# Minibinder variants against a bacterial PTS EIIB type-2 domain-containing protein

The target was a bacterial PTS EIIB type-2 domain-containing protein, and the sequence used may represent a single domain of it.

Target sequence: MSSAKYRALVCCRAGMGSSAMLKIKCDQVINEEGYSIATETGNLDAIQDFDGDLVITMSDLAEELLADAKIAHVAGIRNIVDKKEIKEQLEAFLEAVEA

The site was a largely hydrophobic helix face and the loops beside it, and the binder was a helical miniprotein of 81 residues.

Starting design: SSEEERAEIEEIIFIEVFQEIDRIARKYKSVKSSPEARILINRLERLLEVAEKYDSMFAKFARKIIKKDLKEYRKKLKKLQ

Computed backbone of the complex, before any changes:
């Protein structure tokens, strides 16, 4: 049962393998820090239909999504296993939406 | 601790597994022959054997993805024959 305040879509251009890895790492950070964010994964097509709060992806796709202006909040990750970077991006999102 | 060390080793293993899944998927897009399809199927089957040795979320996700890809690749093998 999801009681999280925010929903995030985790999606990587490289494929479903990379998406799964990034989701697992994000969930580890979310659980460790106690953030109220629920994650889900999908392919690139899922981004256009996603009605949640945040897209988490690799930095190259993040730049494209932000330039398109369709997604209000995008977190771009350069190193898929870097929990410090993931934490920084998730906290930047929370600061933006809770300000 | 040895439990944290084992978790770190498993994570390293599954980084490799997920990367291999993606590499196979990229090669699958250009598969044109039965021998090529069989090679990709064999590689995925070996990855599934690795994922079956573990019971973590890494392993569960890997098995789900690999089984879906195997179904797609086996269907393509039939069309190439």

At one end of the site, target A14 and G15 led into M16, G17 and S18, where the glycines left the backbone accessible. A20, M21 and I24 formed the nonpolar middle, with K25 and Q28 at the other end and loop residues I80 and V81 alongside.

In helix 1 of the starting binder, E11 formed a salt bridge with target K25, while E11, I15 and F18 all lay against target M21. Binder D22 hydrogen-bonded to target G17 and S18. From helix 3, F58 and F61 shared target I24, and I65 met target M16.

Every statement about binding is a prediction from a modelled interface, with neither structures nor outcomes measured. Each step applied one or two swaps to the best design so far, called the reference.

1. With F58Y/I65V, predicted engagement with the target faded. Binder F58 had rested on target M21 and I24, and binder I65 on target M16. The variant could not be placed reliably, so the effects of the added hydroxyl and the shorter side chain could not be separated.

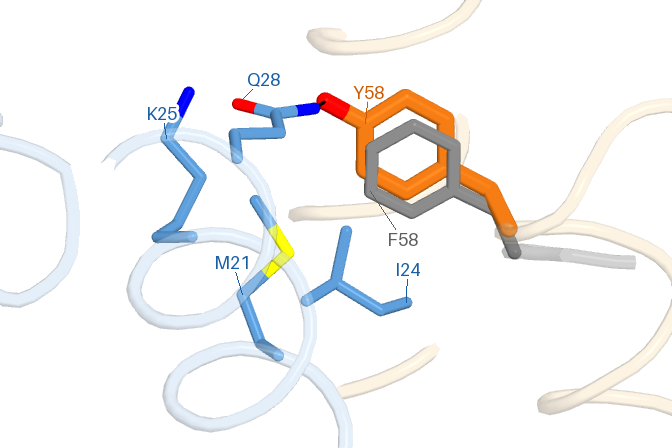
F58Y beside target M21, I24, K25 and Q28, with the old side chain in gray, the new one in orange and target residues in blue. These views use one predicted model apiece and draw its polar contacts as dashes; a bond that most other predictions lack is treated as absent in the text.

2. Under M57R/F61W, the interface was predicted to weaken. Binder M57 had only grazed target I24, whereas F61 had covered target A20, K23 and I24. The larger tryptophan ring may have crowded that surface, but the complex was uncertain and a positive charge arrived with it.

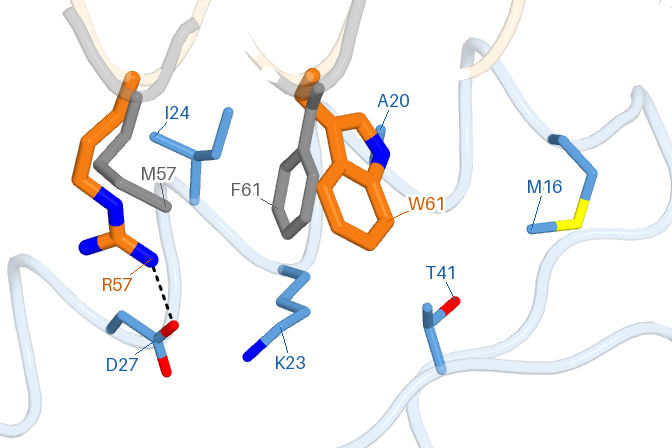
M57R/F61W near target M16, A20, K23 and I24.

3. F18I left the reference as by far the better predicted binder. Binder F18 had spread over target G17, A20, M21 and I24, at the centre of the site. No dependable pose emerged, but a shorter, branched side chain probably could not fill the space above the small glycine and alanine as the ring had.

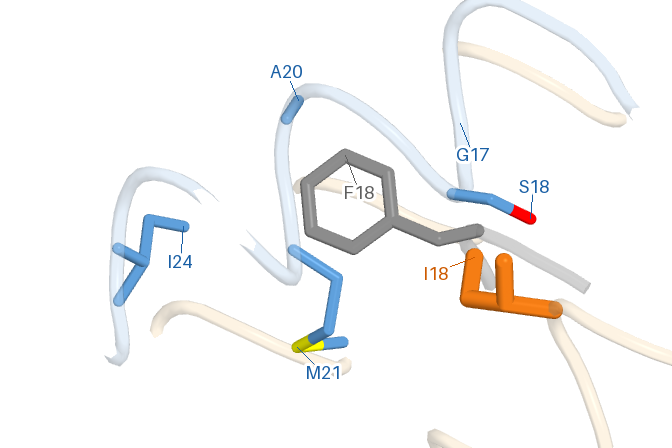
F18I with target G17, S18, A20, M21 and I24.

4. The E11R variant's predicted engagement fell sharply. Binder E11 had touched target M21 and paired with target K25. Although the variant's placement was unresolved, arginine would put a positive charge beside that lysine, plausibly turning attraction into repulsion.

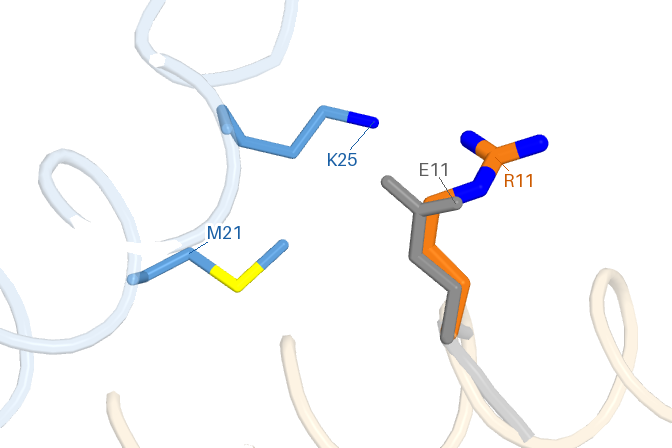
E11R laid onto the earlier design's pose, beside target M21 and K25.

5. Under F18S/I65F, the computed interface became much weaker, with no trustworthy pose. Serine removed the binder's central ring, while phenylalanine added bulk where I65 had met target M16. Step 3 suggested that losing F18 could suffice, though the second swap may have contributed.

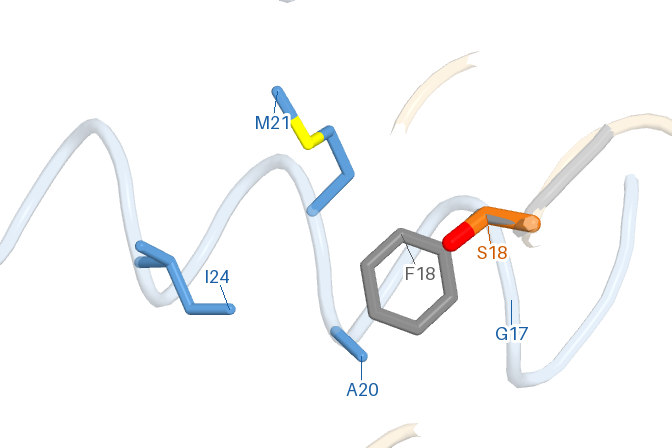
F18S superimposed on the earlier design's pose, with target G17, A20, M21 and I24.

6. A7E/I15L was predicted to outperform the reference by a wide margin, and both swaps were carried forward. Neither alanine nor glutamate at binder position 7 made a lasting target contact, and L15 lay against target M21 as I15 had. Elsewhere, binder D22 gained contact with target A14. Leucine generally suits a helix better than isoleucine and may have seated helix 1 better, but the contacts did not explain so large a gain or assign it to either swap.

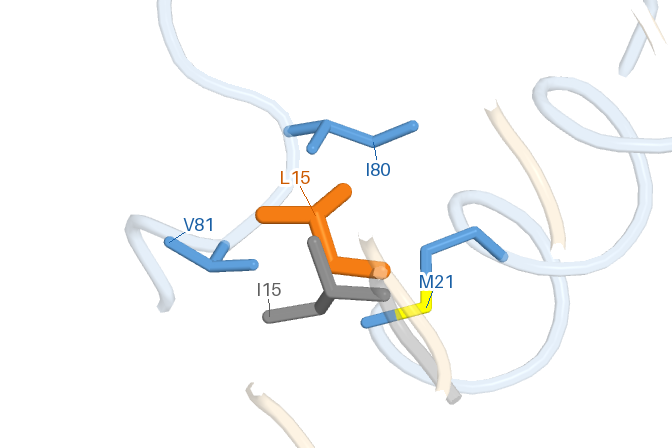
I15L beside target M21, I80 and V81.

7. With F18N/I21T, predicted engagement dropped steeply. Binder I21 had only brushed target G17, whereas F18 had covered the nonpolar middle of the site. The variant had no reliable placement, but polar asparagine seemed a poor substitute for the ring, in line with the other swaps at position 18.

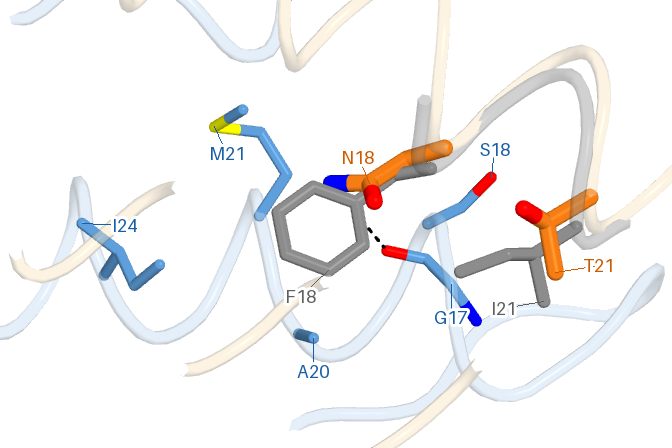
F18N/I21T with target G17, S18, A20, M21 and I24.

8. Under M57E/F61A, the predicted interface grew stronger, and this variant became the reference. Binder position 57 stayed at the fringe of target I24. A61 only skimmed target A20 and I24, giving up the packing of F61, and binder F18 also lost its hold on I24. Reduced contact did not explain the gain. Alanine may have let helix 3 settle more comfortably, or glutamate may have improved the charge balance.

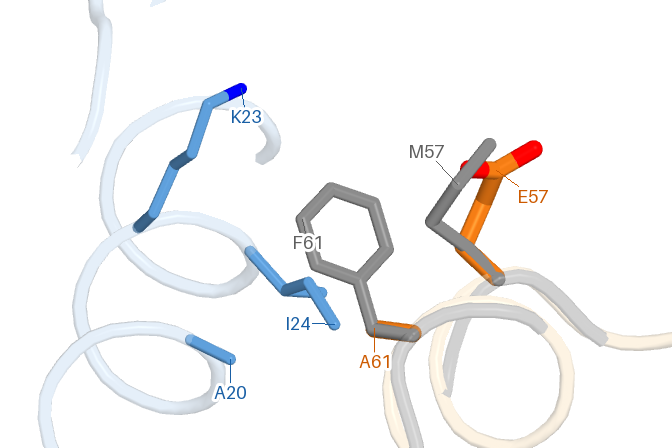
M57E/F61A opposite target A20, K23 and I24.

9. E11L/L15I fell far behind the reference in predicted binding. In the reference, binder E11 lay against target K25 and V81 and formed the salt bridge, whereas L11 kept only the V81 contact. Binder position 15 retained target M21 but traded I80 for V81, and binder F18 lost target A20. The missing charge pair and the shifted packing were both plausible causes.

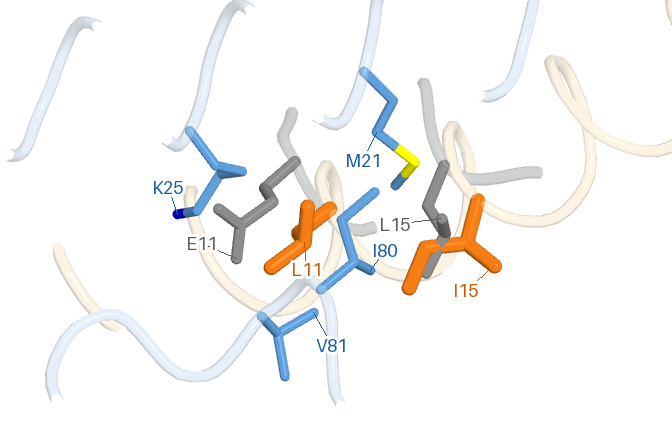
E11L/L15I with target M21, K25, I80 and V81.

10. The E11F/F58L variant's computed engagement declined greatly, and its pose was uncertain. Phenylalanine at binder position 11 could not pair with the charge of target K25, and leucine at 58 offered less surface to target M21 and I24. Either change could have been costly.

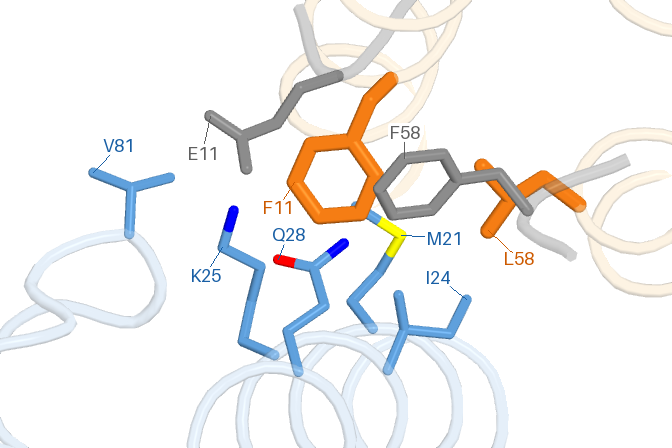
E11F/F58L with target M21, I24, K25, Q28 and V81.

11. Under L15A/R26E, the modelled interface became weaker. Binder L15 had nestled against target M21 and I80, but alanine scarcely reached M21. Binder R26 had lightly touched target A14, and glutamate made no consistent contact. Lost hydrophobic packing seemed the likelier cause, although the charge reversal was not tested separately.

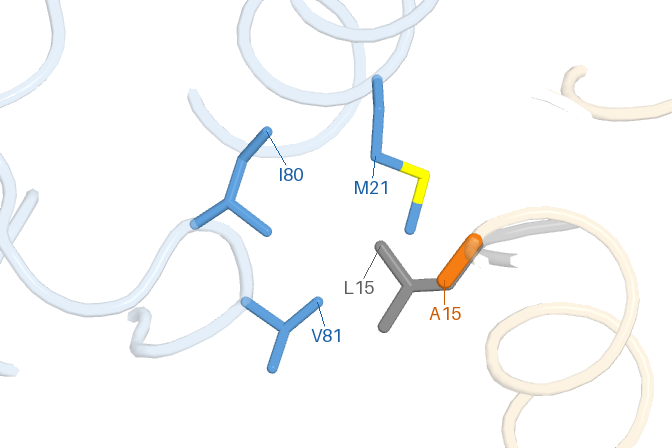
L15A beside target M21, I80 and V81.

12. A61L left the reference as much the better predicted binder. Binder A61 had sat just within reach of target A20 and I24, and the leucine variant could not be positioned with confidence. Its branched shape may have fitted poorly between the helices. Size alone seemed an incomplete explanation, since earlier references had accommodated phenylalanine.

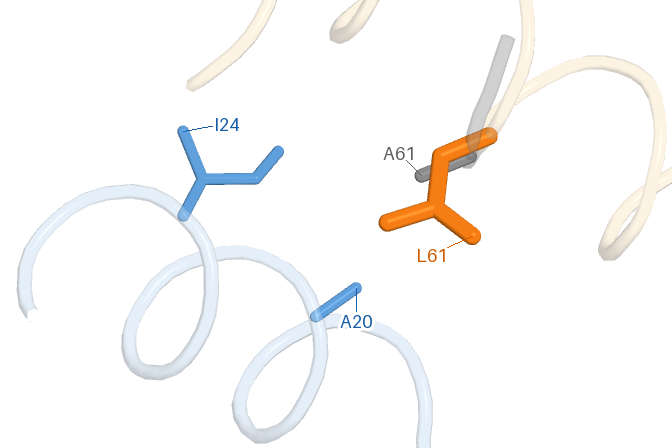
A61L opposite target A20 and I24.

13. With F58I/I65V, predicted engagement faded severely. Binder F58 had covered target M21 and I24, whereas isoleucine hardly met M21. Position 65 remained marginal near target M16 and A20. Binder A61 now pressed on target I24, and binder E11 lost its packing against target K25, suggesting that the interface shifted, perhaps for lack of the ring.

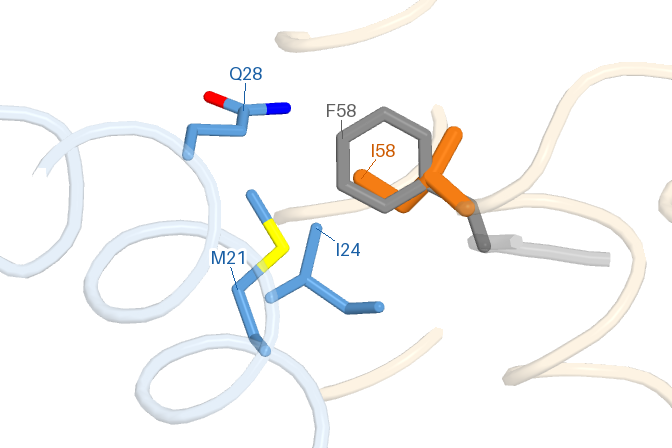
F58I with target M21, I24 and Q28.

14. Under F58Y, the interface was predicted to strengthen, and the swap was kept. Tyrosine preserved the packing on target M21 and I24, extended it to K25, and hydrogen-bonded to K25 and Q28. Binder E7 gained a salt bridge with target K25 and a hydrogen bond to Q28. Binder F18 regained target I24, while E11 stopped packing against K25 but kept its salt bridge. The hydroxyl apparently suited this border between nonpolar and polar surface. The same swap had fared worse in step 1, where it came with I65V and on a different background.

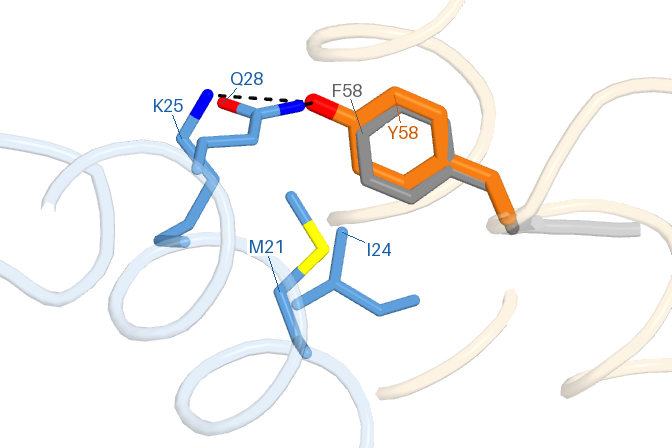
F58Y with target M21, I24, K25 and Q28.

15. E11Q roughly matched the reference in predicted binding and was not carried forward. Glutamine kept the contact with target V81 and replaced the salt bridge to target K25 with a hydrogen bond. A neutral polar partner seemed sufficient here, possibly because binder E7 now also paired with that lysine.

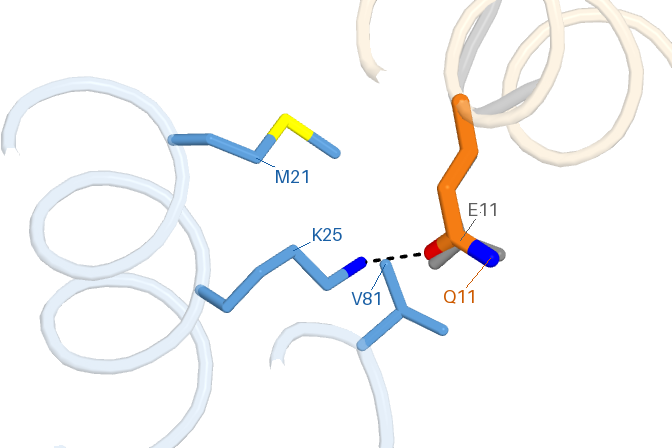
E11Q beside target M21, K25 and V81.

16. The E57S/A61L variant's predicted engagement weakened greatly. Binder position 57 still only grazed target I24, while L61 settled onto target A20 and I24. However, target K25 lost its salt bridge to binder E7, along with its hydrogen bond and packing with binder Y58. Together with step 12, this suggested that leucine made local contact at the expense of the wider fit.

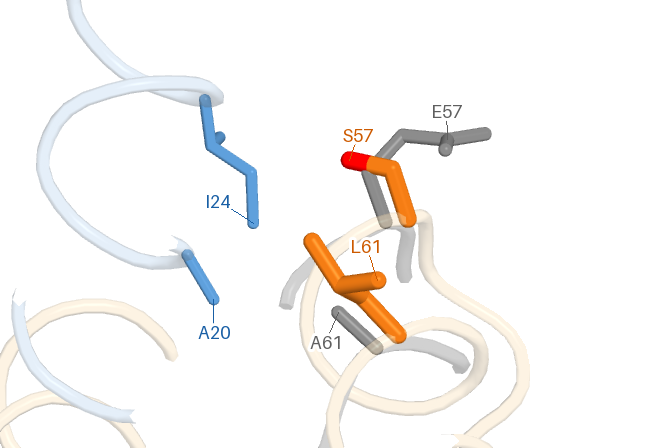
E57S/A61L opposite target A20 and I24.

The best design overall was the step 14 variant, carrying A7E/I15L/M57E/F58Y/F61A. It was predicted to bind far better than the start, and its interface was modelled with confidence.

Final design: SSEEEREEIEEIIFLEVFQEIDRIARKYKSVKSSPEARILINRLERLLEVAEKYDSEYAKAARKIIKKDLKEYRKKLKKLQ

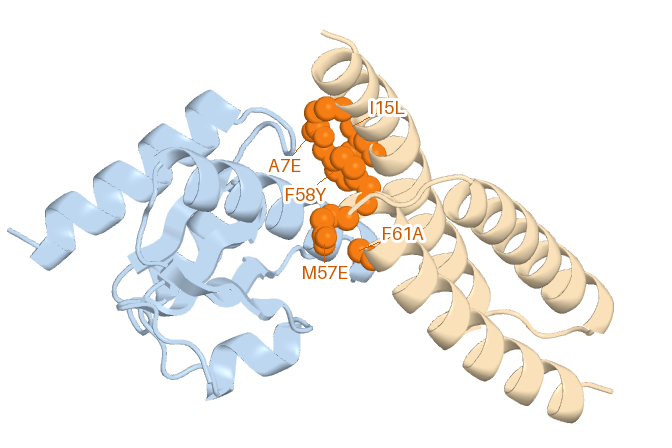
The whole final complex, with the target in pale blue, the binder in pale orange and side chains that differ from the start as orange spheres.

The predictions favored a hydrophobic core around target M21. It comprised phenylalanine at binder position 18 over target G17, A20, M21 and I24, leucine at 15 reaching target I80, and an aromatic ring at 58, preferably tyrosine in the final background. At the polar end, they favored partners for target K25 and Q28: the Y58 hydroxyl, glutamate at 7, and glutamate or glutamine at 11. At the other end, binder D22 hydrogen-bonded to the backbone of target M16, G17 and S18, and binder R26 to that of target A14, although D22 was never varied and R26 never alone.

Alanine at binder position 61, introduced together with glutamate at 57, was the preferred option facing target I24. The predictions argued against leucine at 61, against removing the ring at 18 or 58, and against a positive or purely hydrophobic side chain at 11.